# Designing a minibinder for a bacterial anti-sigma factor

The target is a bacterial anti-sigma factor, or possibly one domain of it.

Target sequence: MVQQNSEEIRLRLPAMHEYGSIARVAAASLAIRLEFSFREVEDLRLAVDEAMIALLGREPAGGHLTARYRLLAGALGFEAVVDFEDGRRAPSEESAERFALLVDGLVDEYEVEAGSNRISLMKTHRTD

Starting binder sequence: MELEILLEEVNENGKLVFAEEIDDDFLAAVVIDKDGNIYGFLLEKNDDGEWTVVAELEASSYDEEIVKLILEEFKDIVKELKNQ

In silico complex, binder last:
């Protein structure tokens, strides 16, 4: 049984870069349902795509990535956590810096730390 | 793993709403459990002819529009995966 005052959607993917776009597609679909503007959806898509790039890289390693989407009043929260079978840690320092540079200004909040295996962000829907 | 065995494990706890072969190599299934949670599975056929789960989606609420959304998302995802 689940909460009645918010929605949470969970997506579990193999930890491989070719599946990273699934998280972006899901984020865009949810943002459209929350009536985000075209620009807000585009900014969110880019931010989620960059999060997947930072966490998944291009070196396959087995394991899974779990993405959680929280549908909030006027906002969409996104968190991705990767668990590699070989114990690899992501993002690298370089990837974490690239992520922060690219998504700063696209979303309202984000968290990224090298080696944490986790990235989170939140995009707010603006209505004047 | 055989698709029917996978679906039996899911069906023990809920009701299969939808199953569709999207492509020769991809299959989508949607299940609603008795508590109203929605589970979506996207399966890919590997080189040995076995189906493996490549994406699982779980939502905490049931809505016929959400079922339709899940199907369209899986179809778009398959297009994206095949274009990579």
């Amino acid at each position: 049984m689940v909460q009645q005052n918010s929605e949470e959607i969970r997506l579990r993917l193999p930890a491989m870069h070719e599946y990273g776009s699934i998280a972006r597609v899901a984020a865009a679909s949810l943002a459209i349902r929350l009536e985000f503007s075209f620009r807000e959806v585009e900014d969110l898509r880019l931010a989620v795509d960059e999060a997947m790039i930072a966490l998944l890289g291009r070196e396959p390693a087995g394991g899974h990535l779990t993405a959680r989407y929280r549908l909030l009043a006027g906002a969409l929260g996104f968190e991705a956590v990767v668990d590699f079978e070989d114990g690899r840690r992501a993002p690298s320092e370089e990837s974490a810096e690239r992520f922060a540079l690219l998504v700063d200004g696209l979303v309202d909040e984000y968290e990224v730390e090298a080696g944490s295996n986790r990235i989170s962000l939140m995009k707010t829907h603006r209505t004047d | 793993m055989e698709l029917e065995i996978l679906l039996e494990e899911v069906n023990e706890n809920g009701k299969l709403v939808f199953a569709e072969e999207i492509d020769d190599d991809f299959l989508a299934a949607v299940v609603i459990d008795k508590d109203g949670n929605i589970y979506g599975f996207l399966l890919e056929k590997n080189d040995d002819g076995e189906w493996t789960v490549v994406a699982e989606l779980e939502a905490s609420s049931y809505d016929e529009e959400i079922v339709k959304l899940i199907l369209e998302e899986f179809k778009d995802i398959v297009k994206e995966l095949k274009n990579q």

All structures and outcomes here are computed, so each verdict reflects a predicted interface score and not a measured affinity.

## The binder's pairing strand

What does the mutation Leu57Asp do to the binder's fourth strand, where the leucine rests against target Ile9 and Leu11? The variant is inferior by the score to the parent, meaning the best design so far, here the starting binder. No reliable binding pose is predicted, probably because a charged carboxylate is costly to bury against two hydrophobic side chains.

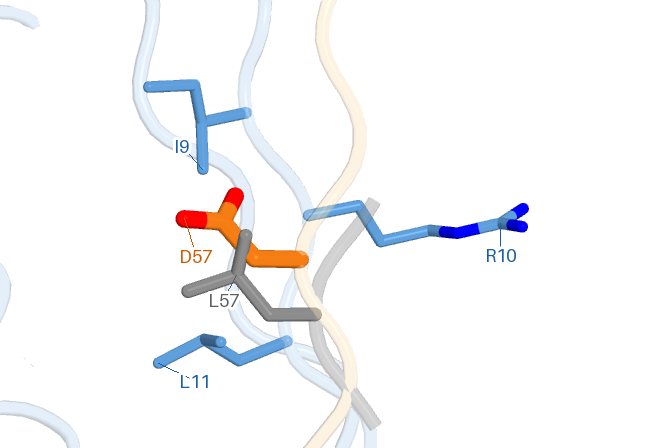
Leu57Asp is shown near target Ile9, Arg10 and Leu11, with the old side chain gray, the new one orange and target residues blue. Each close-up shows one of several predicted models, with close polar atoms joined by dashes; the discussion ignores those that don't recur across predictions.

What if Leu57Lys presents a positive charge to the same two target residues? This too is inferior by the score, and its placement is uncertain. Since both charges fare poorly, the patch seems to call for a nonpolar partner.

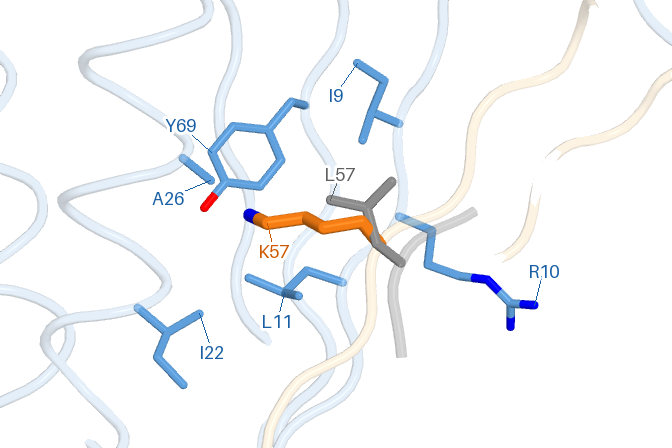
Leu57Lys is overlaid on the parent's pose near target Ile9, Leu11, Ile22 and Ala26.

## The second helix, the strand and the tail

How does Glu73Gln fare in the binder's second helix, where the glutamate hydrogen-bonds to target Ser29? It is about level with the parent, which stays. Gln73 only grazes target Val25, Ala26, Ser29 and Leu30, while binder Asp76 takes up a hydrogen bond to that serine, perhaps offsetting the loss.

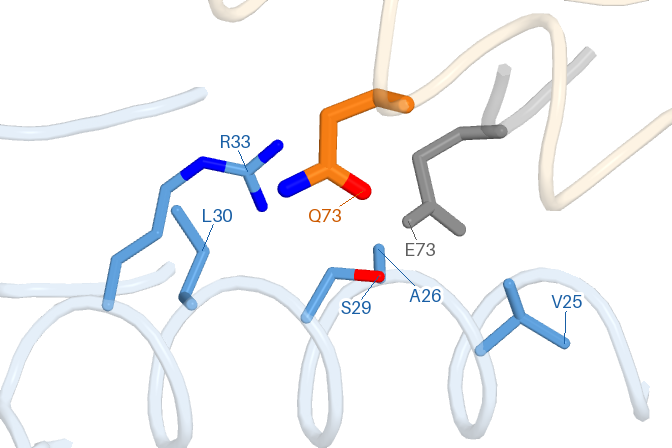
Glu73Gln appears beside target Val25, Ala26, Ser29 and Leu30.

What happens when Leu57Val shortens the side chain facing target Ile9 and Leu11, and Gln84Met replaces a tail residue that brushes target Ser21? The score hardly moves, and neither mutation is kept. Val57 still packs against target Leu11, Met84 has no lasting contact, and binder Glu65 gains a salt bridge to target Arg33. A smaller side chain at position 57 appears acceptable if it remains hydrophobic.

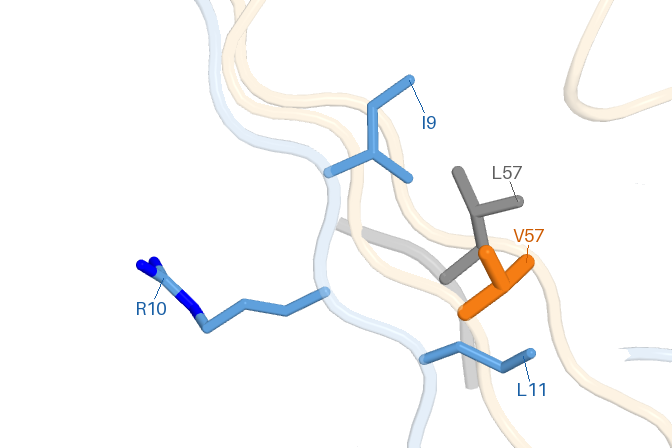
Leu57Val is drawn with target Ile9, Arg10 and Leu11.

What comes of Glu58Lys with Ser60Leu? Binder Glu58 holds target Arg10 through both a backbone hydrogen bond and a salt bridge, while Ser60 skims target Ser6, Glu7 and Glu8. By the score the pair is inferior, and it yields no dependable pose. Placing lysine opposite arginine plausibly turns attraction into repulsion, though the leucine may also contribute.

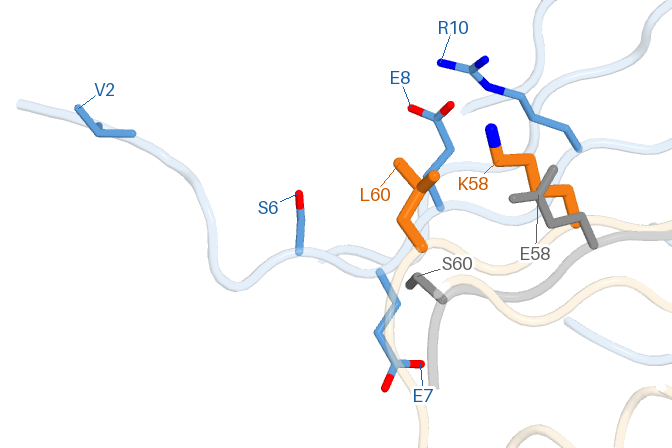
Glu58Lys and Ser60Leu are shown along target Ser6, Glu7, Glu8 and Arg10.

How do Leu57Asn and Glu58Phe do, replacing the leucine on target Ile9 and Leu11 and the glutamate paired with target Arg10? They prove inferior by the score, with no clear docking position. A polar amide on the hydrophobic patch and the loss of the acid could each be responsible.

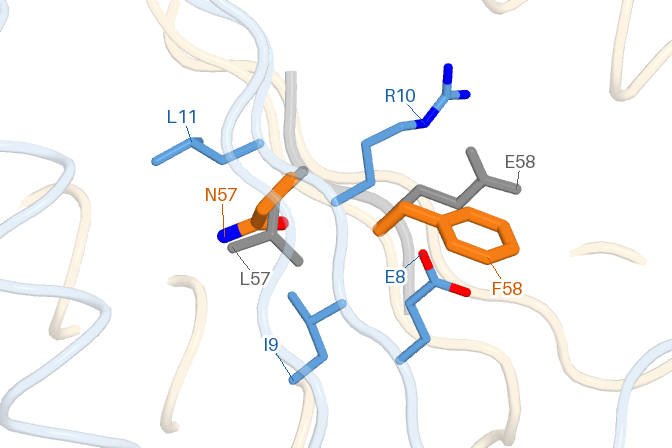
Leu57Asn and Glu58Phe are superimposed on the parent's pose beside target Ile9, Arg10 and Leu11.

What about Gln84Ile alone, at the tail position that lightly meets target Ser21? The result is inferior by the score, and the binder cannot be placed with confidence. So faint an original contact does not explain this.

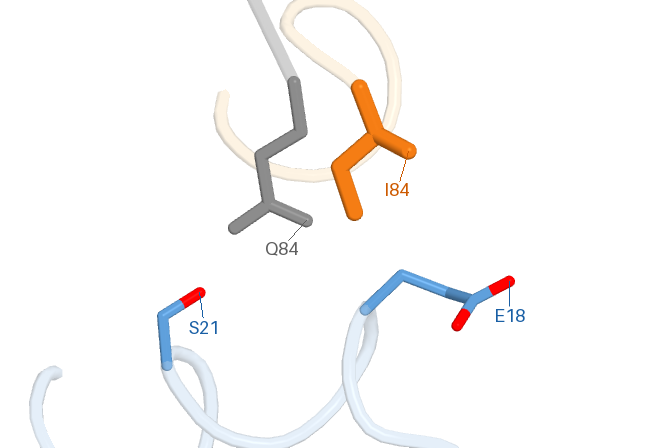
Gln84Ile is shown near target Glu18 and Ser21.

What follows from Ala59Asp, where the binder's alanine just reaches target Glu8 and Ile9? The score ranks it inferior, and no trustworthy pose emerges. An acid may sit poorly between a like charge and a hydrophobic side chain.

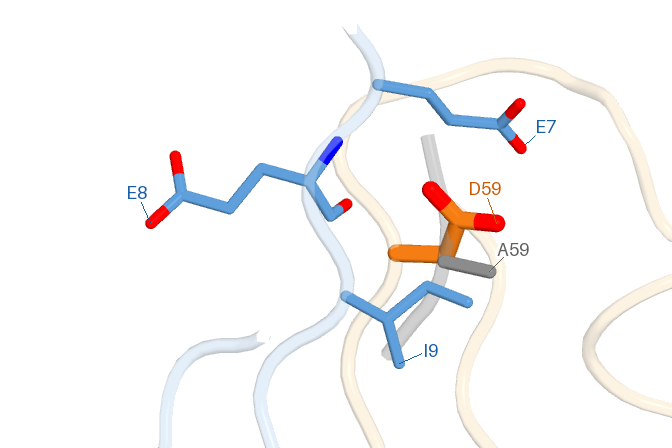
Ala59Asp appears with target Glu7, Glu8 and Ile9.

How does the binder respond to Asn37Asp and Glu56Pro? Asn37 has no regular target contact, whereas the backbone of Glu56 hydrogen-bonds to that of target Arg12. This variant is inferior by the score and lacks a settled pose. Proline is the likelier cause, since it has no amide hydrogen and fits poorly in paired strands, but the trial does not separate the two mutations.

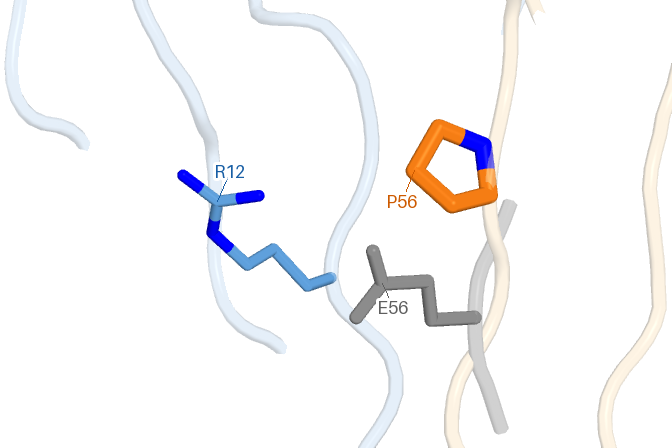
Glu56Pro is drawn opposite target Arg12.

What does Glu58Asp do, keeping the charge that pairs with target Arg10 on a side chain one carbon shorter? It is inferior by the score, with the pose left unresolved. Charge alone appears insufficient, and glutamate's reach or its greater preference for strands may matter.

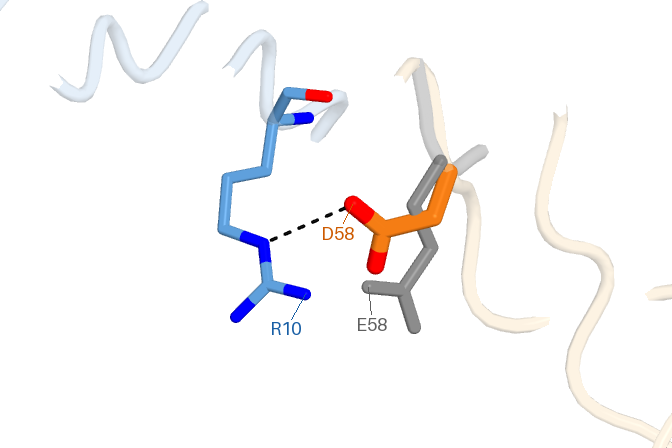
Glu58Asp is shown with target Arg10.

What results from Ala55Trp with Ser60Lys? The alanine lightly contacts target Leu11, Arg12, Leu13 and Ile22, and the serine skims target Ser6, Glu7 and Glu8. The combination comes out inferior by the score and has no convincing pose. Tryptophan may be too bulky for the space, although the lysine cannot be excluded.

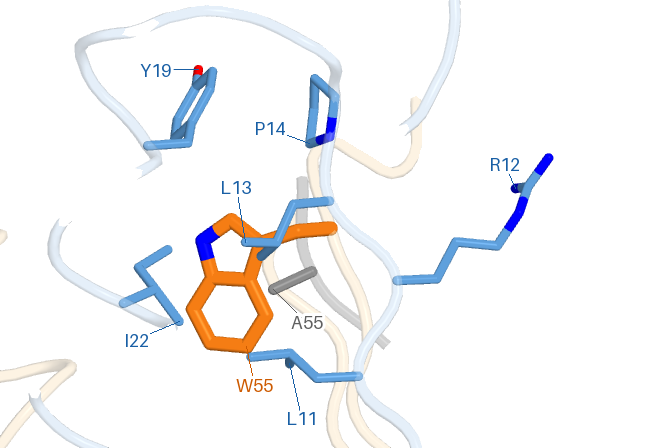
Ala55Trp is laid onto the parent's pose among target Leu11, Arg12, Leu13 and Ile22.

## The patch around target Tyr19 and Ile22

What do Val54Pro and Ile77Phe bring, where the valine lies against target Tyr19 and the isoleucine against target Ile22 and Val25? The design is inferior by the score, and its arrangement on the target is uncertain. Proline may distort the binder's strand, so this says little about phenylalanine on its own.

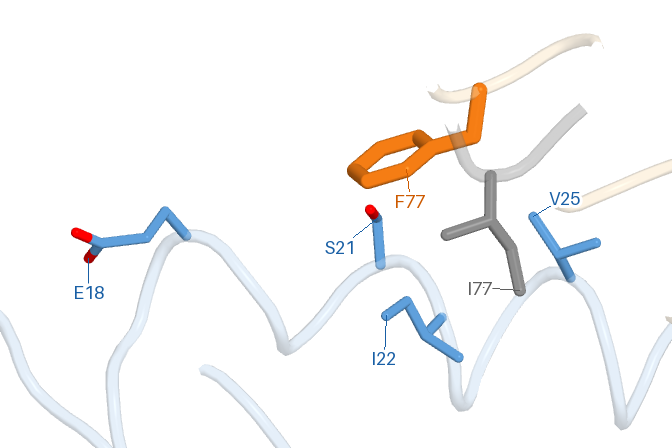
Ile77Phe is overlaid on the parent's pose near target Ser21, Ile22 and Val25.

What if that isoleucine on target Ile22 and Val25 undergoes Ile77Tyr, along with Tyr62Glu at a loop position without stable target contact? This variant is superior by the score and becomes the parent. Tyr77 keeps both contacts and also packs against and hydrogen-bonds to target Ser21, while Glu62 remains unengaged. Binder Ala55 now packs against target Ile22, and binder Ile66 against target Ile9 and Arg33. A ring tipped with a hydroxyl plausibly suits a hydrophobic patch edged by serine, though either mutation could contribute.

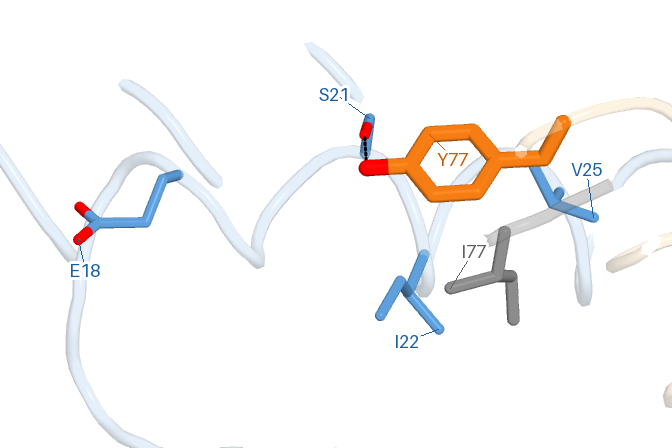
Ile77Tyr appears beside target Glu18, Ser21, Ile22 and Val25.

How does Val54Ile compare, adding one carbon to the side chain on target Tyr19? By the score it is superior, and it is carried forward. Ile54 retains that contact, and binder Phe74 gains one with target Leu11. Isoleucine probably fills the space more fully while keeping the branched shape that strands favor.

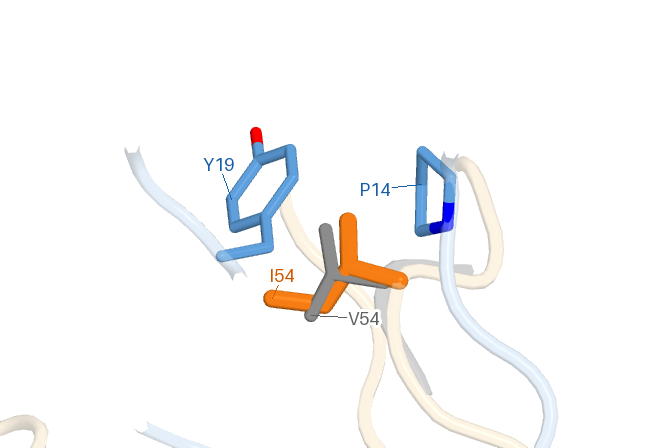
Val54Ile is shown with target Pro14 and Tyr19.

## The loop and helix facing target Ile9, Ser29 and Arg33

What changes with Ile66Leu and Glu73Arg, when the isoleucine sits against target Ile9 and Arg33 and the glutamate now rests on target Val25? The score is much the same, so the parent stands. Leu66 keeps both partners and adds target Leu71, Arg73 only brushes target Val25 and Ser29, and binder Phe74 loses target Leu11. These small gains and losses may cancel.

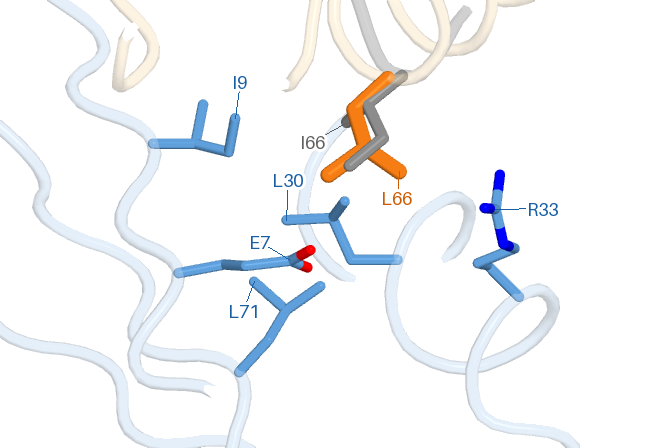
Ile66Leu is drawn among target Ile9, Leu30, Arg33 and Leu71.

What about Asp63Arg with Ile66Asp? In the parent, Asp63 forms a salt bridge with target Arg33, and Ile66 packs against target Ile9 and Arg33. The pair is far superior by the score, and both mutations are kept. Asp66 takes over the salt bridge and touches target Leu30, while Arg63 lies against target Ile9 and hydrogen-bonds to the backbone of target Ser6. Binder Ala59 also gains packing with target Ile9, although binder Glu73 and Phe74 lose theirs with target Val25 and Leu11, respectively. The mutations may cooperate, since moving the acid onto the helix frees the loop position for new contacts.

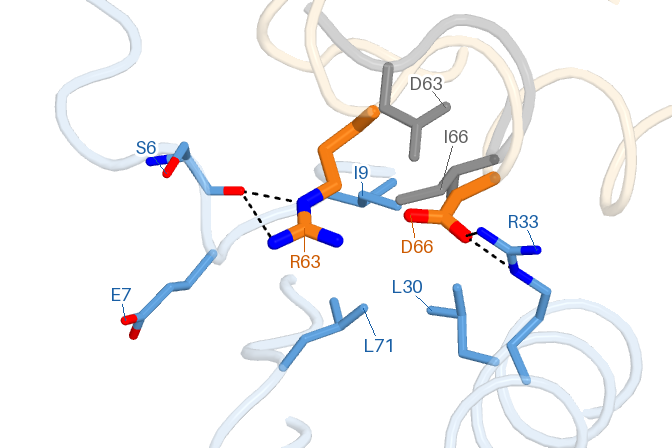
Asp63Arg and Ile66Asp are shown with target Ser6, Ile9, Leu30 and Arg33.

How do Tyr39Trp, Val67Ile and Leu69Phe fare together? Of the old residues, only Leu69 has a steady partner, target Arg33. The trio is superior by the score and gives the new parent. Ile67 reaches target Ile9, Phe69 covers target Ser29 and Arg33, and Trp39 makes no persistent contact. Larger nonpolar side chains on the helix likely improve the fit, but no single mutation can be credited.

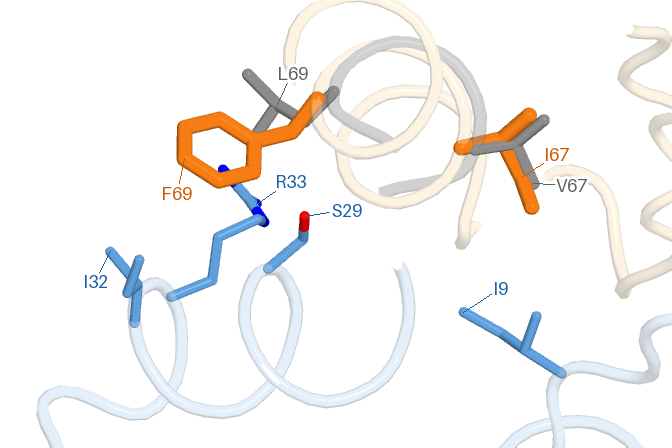
Val67Ile and Leu69Phe appear near target Ile9, Ser29, Ile32 and Arg33.

What happens when Ser60Ala and Glu65Ala trim residues that only graze target Ser6 and Arg33, respectively? The outcome is inferior by the score, and the parent is retained. Ala60 skims target Glu8, Ala65 has no steady partner, and the pose shifts. Binder Glu56 gains packing with target Arg12, as does binder Phe69 with target Ile9 and Leu30. However, binder Ala55 and Ala59 lose their packing with target Ile22 and Ile9, and binder Arg63 loses its bond to target Ser6. These peripheral polar residues may help position the binder indirectly.

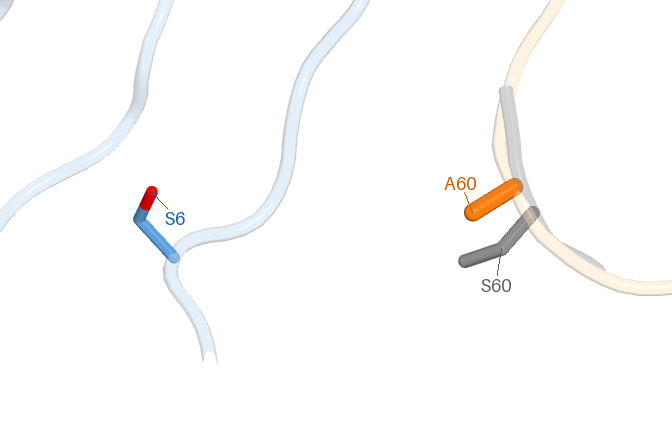
Ser60Ala is drawn beside target Ser6.

What do Asp47Lys and Glu73Asn do, where the loop aspartate has no lasting contact and the glutamate lightly meets target Val25 and Ser29? The variant is comparable by the score and is not adopted. Lys47 stays unengaged, and Asn73 hydrogen-bonds to target Ser29, a bond that apparently adds little.

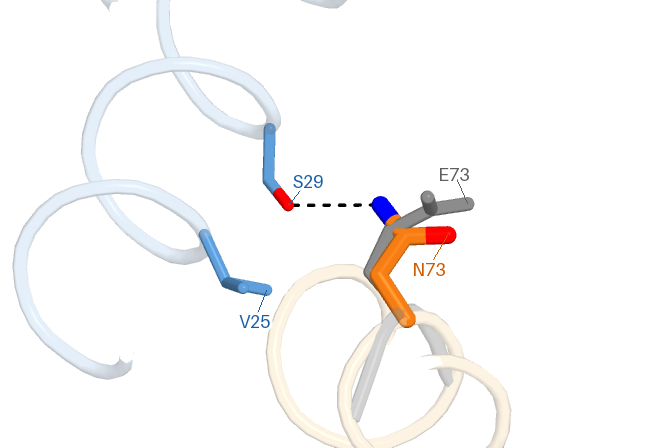
Glu73Asn is shown with target Val25 and Ser29.

## The interface as a whole

The best design carries Tyr39Trp, Val54Ile, Tyr62Glu, Asp63Arg, Ile66Asp, Val67Ile, Leu69Phe and Ile77Tyr. It is far superior to the start by the score, and its interface is predicted with confidence.

Final binder sequence: MELEILLEEVNENGKLVFAEEIDDDFLAAVVIDKDGNIWGFLLEKNDDGEWTVIAELEASSEREEDIKFILEEFKDYVKELKNQ

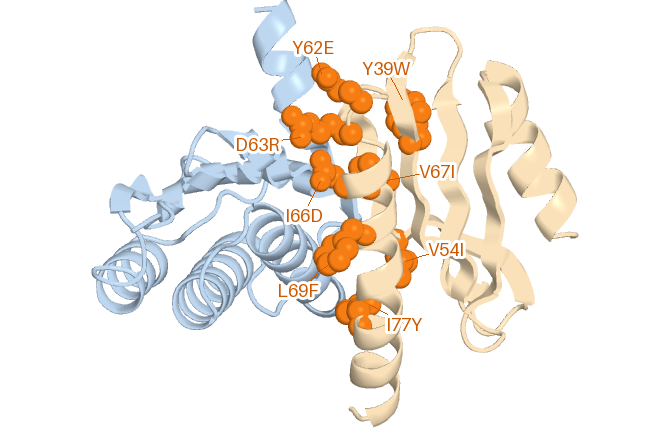
The final complex shows the target in pale blue and the binder in pale orange, with side chains that differ from the start as orange spheres.

What does this target want from a binder? The predictions favor a strand that pairs, through the backbones of binder residues 56 and 58, with target Arg12 and Arg10, and a glutamate at 58 to make the salt bridge. Its neighbors are best kept nonpolar: isoleucine at 54 for target Tyr19 and Ile22, leucine or perhaps valine at 57 for target Leu11, and alanines at 55 and 59 for target Ile22 and Ile9.

On the binder's second helix, they favor hydrophobic packing by Ile67 on target Ile9, Phe69 on target Ser29 and Arg33, Ile70 on target Ala26 and Leu30, and Phe74 and Tyr77 on target Ile22 and Val25. The largest predicted gain comes from combining aspartate at 66, facing target Arg33, with arginine at loop position 63. Binder position 73 appears to accept several polar side chains.

The predictions disfavor a charge at binder position 57, aspartate at 58 or 59, and isoleucine at 84. On the weaker evidence of combined mutations, they also argue against proline in the pairing strand, a bulky residue at 55, removing the acid at 58, and trimming both 60 and 65 to alanine.